Scientist: The target is the Hpt domain protein from Kineococcus radiotolerans: MRALTADLWEQLRPLVRARLEQLDEWVATGQQLDGRAEAVRTAHNLSGSLGSYGRHEGSLAARALEHALLADESPGLVVDLVAALHRAVDA

The starting nanobody, numbered sequentially along its chain, is: QVQLVESGGGLVQAGDSLRLSCAASGRTSSFFISGWFRQAPGKERERVASILDGGSFTDYADSVKGRFTISRDNAKRTLYLQMNTLKPEDTAVYYCAAYDSDGQFYWGQGTQVTVSS

Backbone model:
């Protein structure tokens, strides 16, 4: 799959933001265990899609988030990575 | 202002090894995630490897698994990429990248790696 144009990215950005808002909601619950598997899937899918659209800083943050969740890293790191994703998507 | 500067690139033959370094200069912000990317002529930039601060997580592109190793020396604020068993397909400009603890993202300037057959 080739990198997409900036115009196509702008069309997809709202969908990506909606996925990030789902992560925000889960983080606000205190990162409860019963939502963790969905958060992992979201991070995984974001890593792939952001990479496909040439959004490398966001792809790096999403990949790191996926691995942080799988490794049960600190809740503070998870918060920082979600914030980094928001900045990368809004850039 | 933080600057990332890569070094260690060069011309080598297939099968050789190289070690790339990425030094951070300027304000002493901590990085919490770093990575290496590469871009061959006429191709899109691609992720090669990434690492969380402290080394608790590393990840690699399939094309380099088992051959490349990413690591950090936090005392020196230096990111490394050990590249073993180099192939002509690894020829590219290699860039380091990092998020700092404030969520700012930085690219390095790039270092050329050329692998001749």
């Amino acid at each position: 799959m080739r990198a997409l144009t900036a115009d196509l990215w702008e069309q997809l950005r709202p969908l990506v933001r909606a996925r990030l808002e789902q992560l925000d909601e889960w983080v606000a619950t205190g990162q409860q265990l019963d939502g963790r598997a969905e958060a992992v899937r979201t991070a995984h899918n974001l890593s792939g899609s952001l990479g496909s659209y040439g959004r490398h800083e966001g792809s790096l943050a999403a990949r790191a988030l996926e691995h942080a969740l799988l490794a049960d890293e600190s809740p503070g790191l998870v918060v920082d990575l979600v914030a980094a994703l928001h900045r990368a998507v809004d850039a | 202002q933080v600057q990332l500067v890569e070094s260690g690139g060069g011309l080598v033959q297939a099968g050789d090894s190289l070690r790339l370094s990425c030094a951070a200069s300027g304000r002493t912000s901590s990085f919490f995630i770093s990575g290496w990317f590469r871009q061959a002529p006429g191709k899109e930039r691609e992720r090669v490897a990434s690492i969380l601060d402290g080394g608790s997580f590393t990840d690699y592109a399939d094309s380099v698994k088992g051959r490349f190793t990413i690591s950090r020396d936090n005392a020196k604020r230096t990111l490394y990429l050990q590249m073993n068993t180099l192939k002509p397909e690894d020829t590219a400009v290699y860039y380091c990248a990092a998020y700092d603890s404030d969520g700012q993202f930085y690219w390095g300037q790039g270092t050329q790696v050329t692998v001749s057959s």

Colleague: Every structure and outcome here is computed, and none is measured.

Scientist: What does Ile33→Arg/Gly35→Glu do to the binder?

Colleague: The calculation disfavors it. In the starting design, Ile33 in CDR1 rests against the target's Leu60 and Ala64, while Gly35 makes no steady contact. The variant has no reliable placement on the target. Charge may suit that nonpolar patch poorly, but neither swap can be blamed alone.

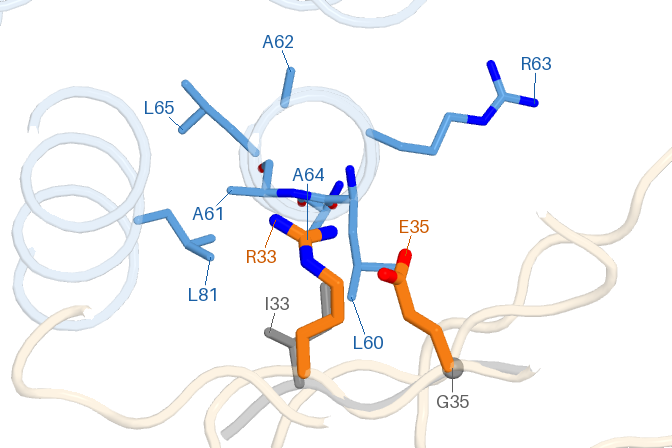
Ile33→Arg/Gly35→Glu laid onto the earlier pose near Leu60 and Ala64, with old side chains gray, new ones orange and target residues blue. The close-ups each come from a single predicted structure, whose polar contacts are dashed; the text goes by what most predictions agree on, which may be fewer bonds.

Scientist: And Phe57→Leu/Phe105→Asn?

Colleague: That pair is predicted to weaken binding. Phe57 in CDR2 lies against the target's His67, and Phe105 in CDR3 against its Glu57. With both rings gone, the binding mode becomes uncertain. Either flat surface could matter.

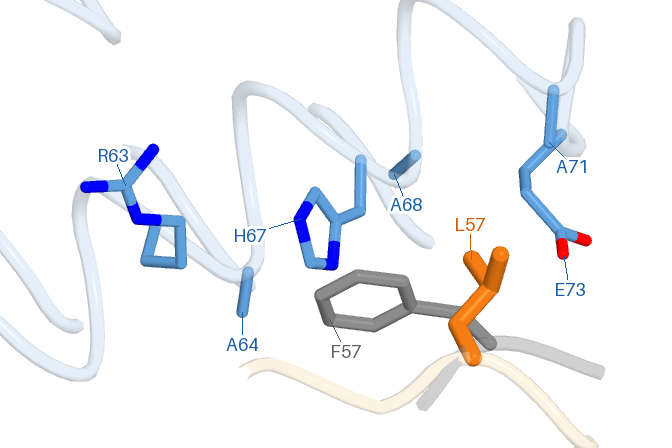
Phe57→Leu near the target's Arg63, Ala64 and His67.

Scientist: What about Ser50→Leu, in CDR2?

Colleague: It is disfavored, so the starting design remains the current lead. Ser50 only grazes the target's Leu60, and the leucine variant yields no dependable pose, leaving no contacts to explain why.

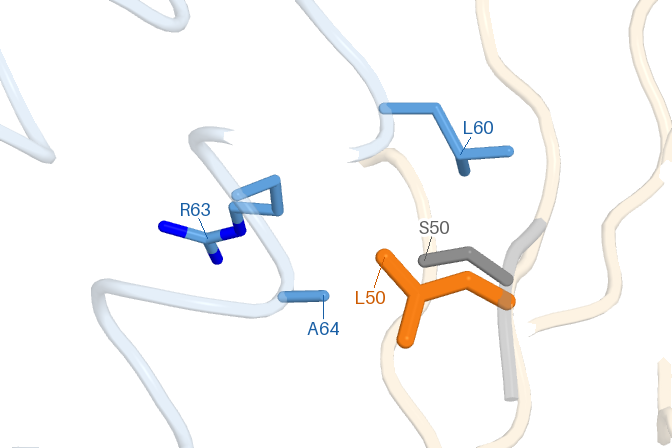
Ser50→Leu beside the target's Leu60, Arg63 and Ala64.

Scientist: How does Gly55→Thr/Tyr99→Phe fare?

Colleague: The calculation strongly favors it, and it becomes the current lead. In CDR2, Thr55 reaches the target's Glu73, where glycine had no steady contact. In CDR3, Phe99 loses tyrosine's hydrogen bond to the target's Glu57 backbone but still packs against Glu57, Leu60, Ala61 and Ala84. The binder's Leu52 also gains contact with the target's Ala64 and Leu77. Better nonpolar packing is a plausible reason, though the credit belongs to the pair.

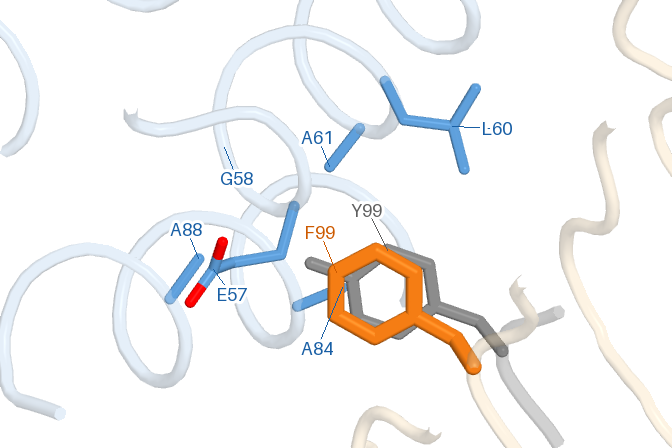
Tyr99→Phe among the target's Glu57, Leu60, Ala61 and Ala84.

Scientist: And Ser50→Leu on this new background?

Colleague: Here it is predicted to strengthen binding, and it is carried forward. Where serine hardly reached, Leu50 presses against the target's Leu60 and Arg63. The binder's framework Arg47 now hydrogen-bonds to the target's Ser59 and leans on Arg63. Some contacts go, including Leu52's with the target's Leu77 and the binder Asp102's backbone hydrogen bond to Arg87. Leucine seems to fill a gap, but to help only once the preceding swaps are in place.

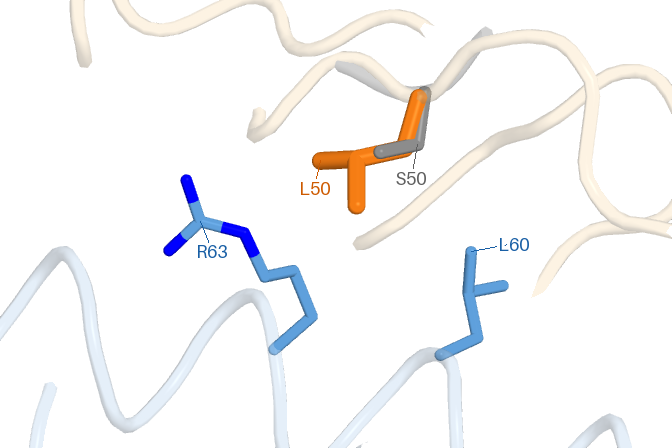
Ser50→Leu with the target's Leu60 and Arg63.

Scientist: What happens with Thr55→Ile?

Colleague: Predicted binding weakens sharply. Isoleucine touches the target's Glu73 just as threonine does, so the contacts don't explain the drop.

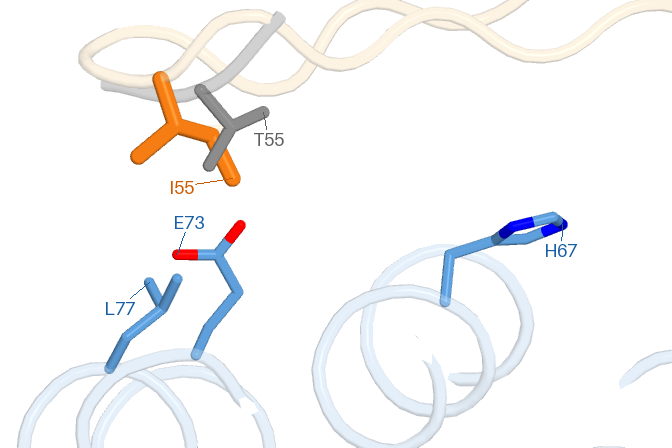
Thr55→Ile near the target's His67, Glu73 and Leu77.

Scientist: And Phe32→Thr, in CDR1?

Colleague: It is strongly disfavored. Phe32 covers the target's Leu77, Asp80 and Leu81, whereas threonine holds no steady contact. The binder's Leu52 also shifts from the target's Ala64 to Leu77. A small polar side chain probably leaves this largely hydrophobic surface uncovered.

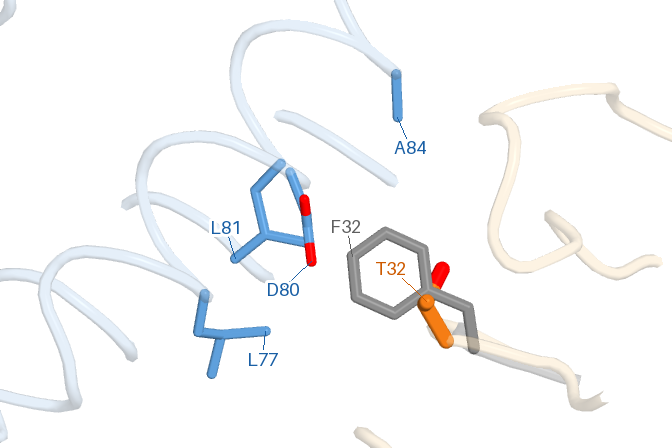
Phe32→Thr facing the target's Leu77, Asp80 and Leu81.

Scientist: How about Asp100→Leu, in CDR3?

Colleague: The calculation favors it, and it joins the current lead. Neither residue steadily touches the target, and the binder's Ile33 and Phe99 lose contact with Ala64 and Leu60, respectively. The contacts don't account for the gain, which might come indirectly through the loop's shape or charge.

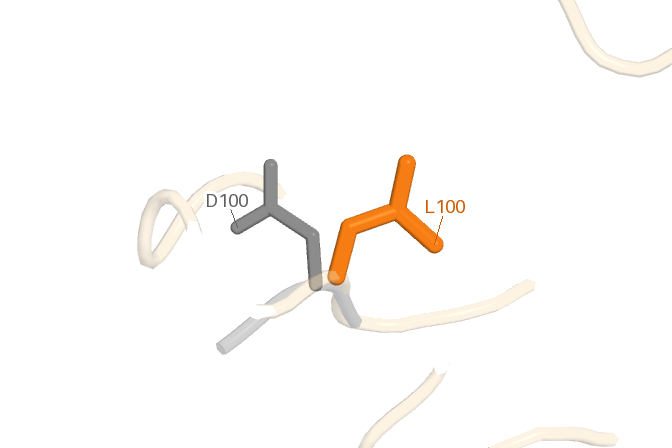
Asp100→Leu, with no target residue close enough to draw.

Scientist: What does Ile33→Phe give?

Colleague: Predicted binding stays about the same, so isoleucine remains. The ring keeps Ile33's contacts with the target's Leu60, Ala61 and Leu81 and adds Ala84. The binder's Phe105 gains the target's Arg87 and Ala88, but Phe99 loses Glu57 and Ala61. The extra bulk appears to redistribute packing without improving it.

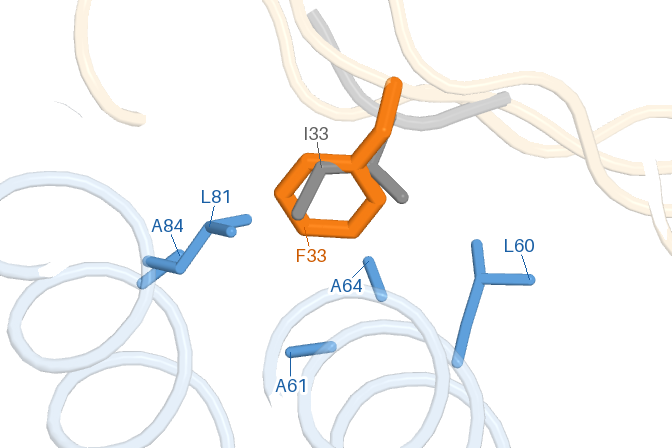
Ile33→Phe among the target's Leu60, Ala61, Leu81 and Ala84.

Scientist: And Phe57→Lys?

Colleague: The calculation disfavors it heavily. Phe57 rests on the target's His67, while the lysine variant has no convincing pose. A flexible, positive side chain probably replaces the ring poorly, especially near the target's Arg63.

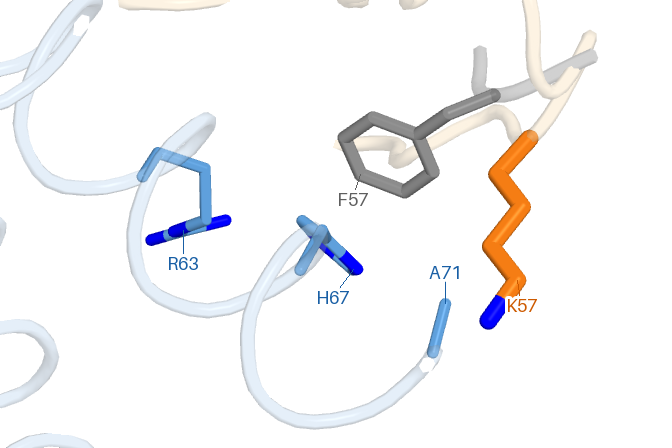
Phe57→Lys near the target's Arg63 and His67.

Scientist: What about Phe99→Val?

Colleague: That is predicted to weaken binding. Phenylalanine spans the target's Glu57, Ala61 and Ala84, but valine merely brushes Arg87, and the binder's Phe105 loses the target's Leu60. Valine is hydrophobic, yet seemingly too short to fill the space above those alanines.

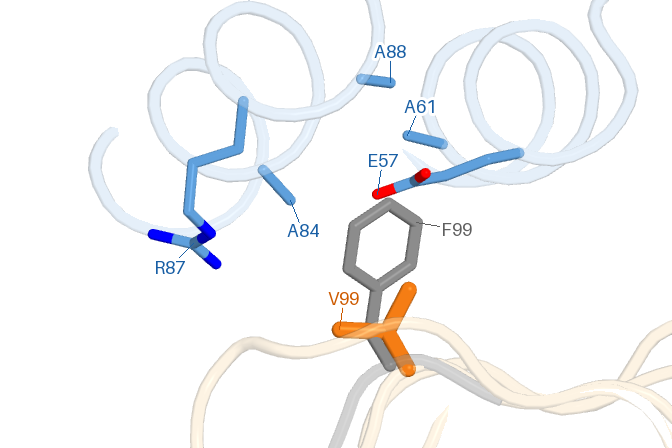
Phe99→Val near the target's Glu57, Ala61, Ala84 and Arg87.

Scientist: How does Phe32→Ile compare?

Colleague: The calculation is essentially indifferent, and phenylalanine stays. Ile32 keeps the target's Asp80 but gives up Leu77 and Leu81. Meanwhile the binder's Leu52 picks up Leu77, its Ile33 regains Ala64, and CDR3's contacts shift. Given the threonine result, hydrophobic bulk may matter more here than the ring itself.

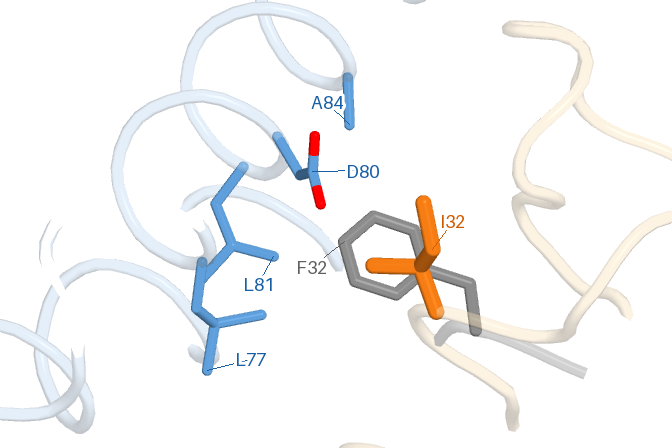
Phe32→Ile facing the target's Leu77, Asp80 and Leu81.

Scientist: And Leu52→Val/Phe105→Ile?

Colleague: Binding is predicted to be much weaker. In the current lead, Leu52 sits against the target's Ala64 and Leu81, and Phe105 against its Glu57 and Leu60. The variant cannot be placed with confidence. Both replacements are smaller and branch near the backbone, so either might spoil the fit.

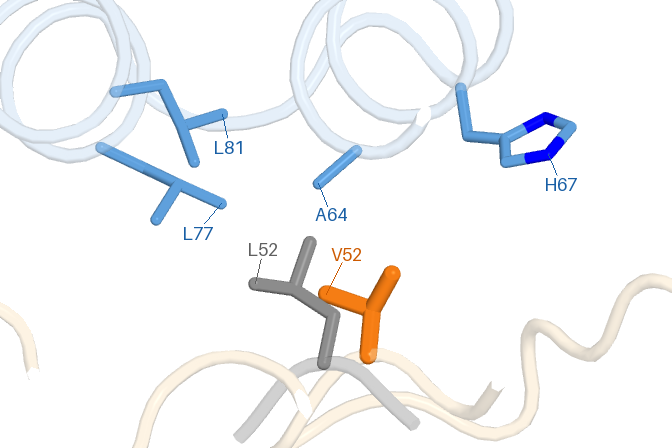
Leu52→Val near the target's Ala64, Leu77 and Leu81.

Scientist: What does Phe105→Trp do?

Colleague: It is strongly disfavored. Phenylalanine's packing on the target's Glu57 and Leu60 gives way to an uncertain pose. Tryptophan may be too large, so being aromatic is apparently not enough.

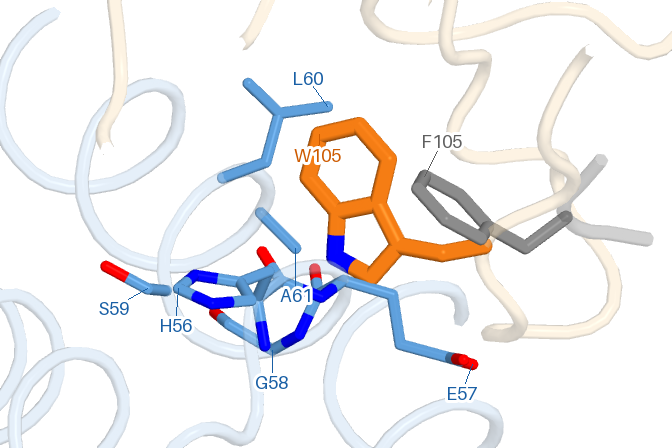
Phe105→Trp laid onto the earlier pose near the target's His56, Glu57 and Leu60.

Scientist: And Thr55→Val?

Colleague: There is little predicted change, and threonine is kept. Valine retains the contact with the target's Glu73 and adds Leu77. It has nearly threonine's shape, which suggests that the hydroxyl is dispensable and that isoleucine's problem may be its extra length.

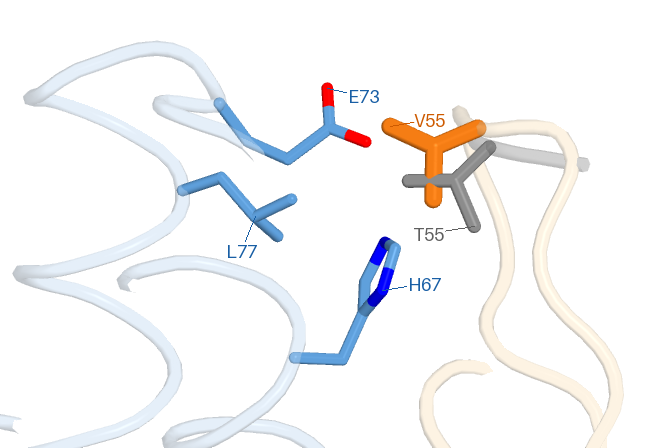
Thr55→Val near the target's Glu73 and Leu77.

Scientist: What about Phe57→Tyr/Asp59→Glu, both in CDR2?

Colleague: The pair comes out about level in the calculation and is not carried forward. Tyr57 stays on the target's His67 and adds a hydrogen bond to Arg63. Glu59 preserves aspartate's salt bridge to Arg63 and also packs against it. Ring and charge both survive, and the added contacts may be worth little where water competes for polar groups.

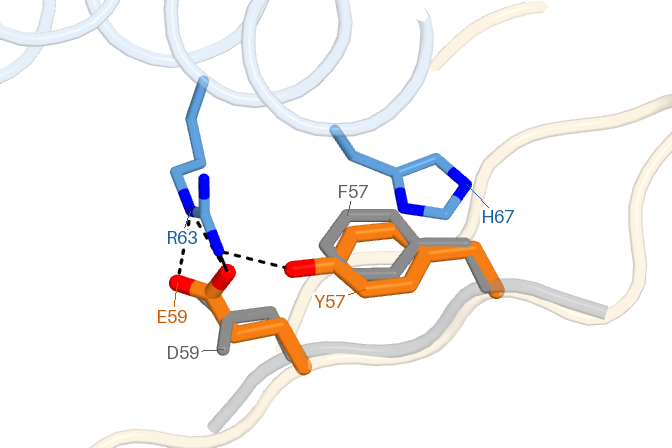
Phe57→Tyr/Asp59→Glu with the target's Arg63 and His67.

Scientist: How does Ile33→Thr/Thr55→Val fare?

Colleague: The calculation weighs heavily against it. Thr33 keeps the target's Leu60 but loses Ala61 and Leu81, while Val55 still meets Glu73. The binder's Phe105 also loses Leu60. Since Thr55→Val alone changes little, the likelier cause is the smaller, polar residue at position 33.

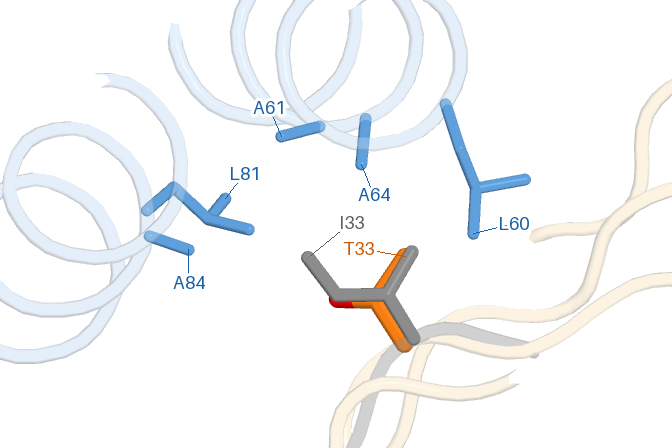
Ile33→Thr among the target's Leu60, Ala61 and Leu81.

Scientist: And Phe99→His?

Colleague: It is predicted to weaken binding greatly. Histidine holds the target's Glu57 but loses phenylalanine's contacts with Ala61 and Ala84, and again the binder's Phe105 comes away from Leu60. A smaller, polar ring seems a poor match for the alanines' methyl groups.

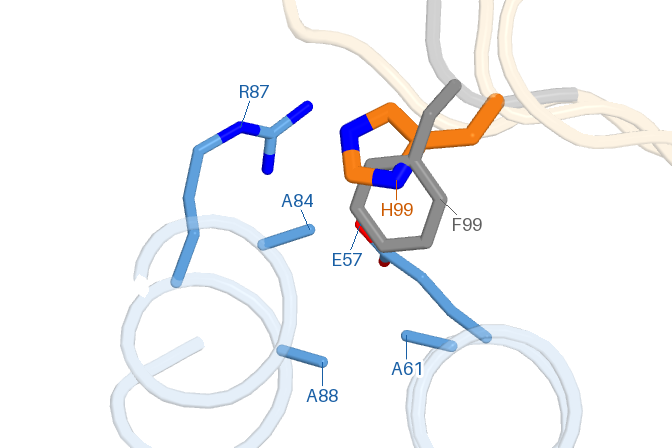
Phe99→His near the target's Glu57, Ala61 and Ala84.

Scientist: Which design comes out best overall?

Colleague: The one carrying Ser50→Leu/Gly55→Thr/Tyr99→Phe/Asp100→Leu. It is strongly favored over the start, and its interface is modelled with confidence. Its sequence is: QVQLVESGGGLVQAGDSLRLSCAASGRTSSFFISGWFRQAPGKERERVALILDGTSFTDYADSVKGRFTISRDNAKRTLYLQMNTLKPEDTAVYYCAAFLSDGQFYWGQGTQVTVSS

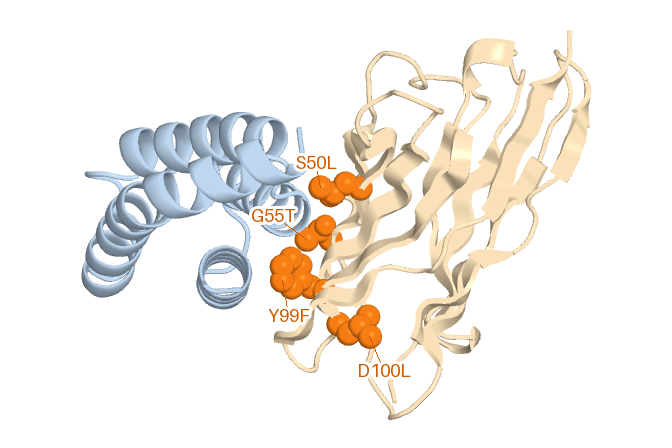
The whole final complex, with the target pale blue, the binder pale orange and side chains that differ from the start as orange spheres.

Scientist: So what does this target want from a binder?

Colleague: The predictions favor well-fitted hydrophobic side chains over its helical face, around Leu60, Ala61, Ala64, Leu77, Leu81 and Ala84. On the binder, that means isoleucine or phenylalanine at 32 and 33, and phenylalanine at 99 and 105. Leu52 is part of that packing, and Leu50 adds to it once Thr55 and Phe99 are present. Position 55 suits threonine or valine beside the target's Glu73, and position 57 suits an aromatic ring against its His67. Leucine is preferred to aspartate at 100, without direct contact.

The modelled interface also keeps an acidic residue at binder position 59 paired with the target's Arg63, framework Phe37 and Trp107 against its His56, and CDR3 hydrogen bonds to its Arg87, though no variant isolates their value.

The predictions argue against threonine at 32 and probably 33, lysine at 57, and valine or histidine at 99. They also disfavor extra size in the wrong place, as with isoleucine at 55 or tryptophan at 105.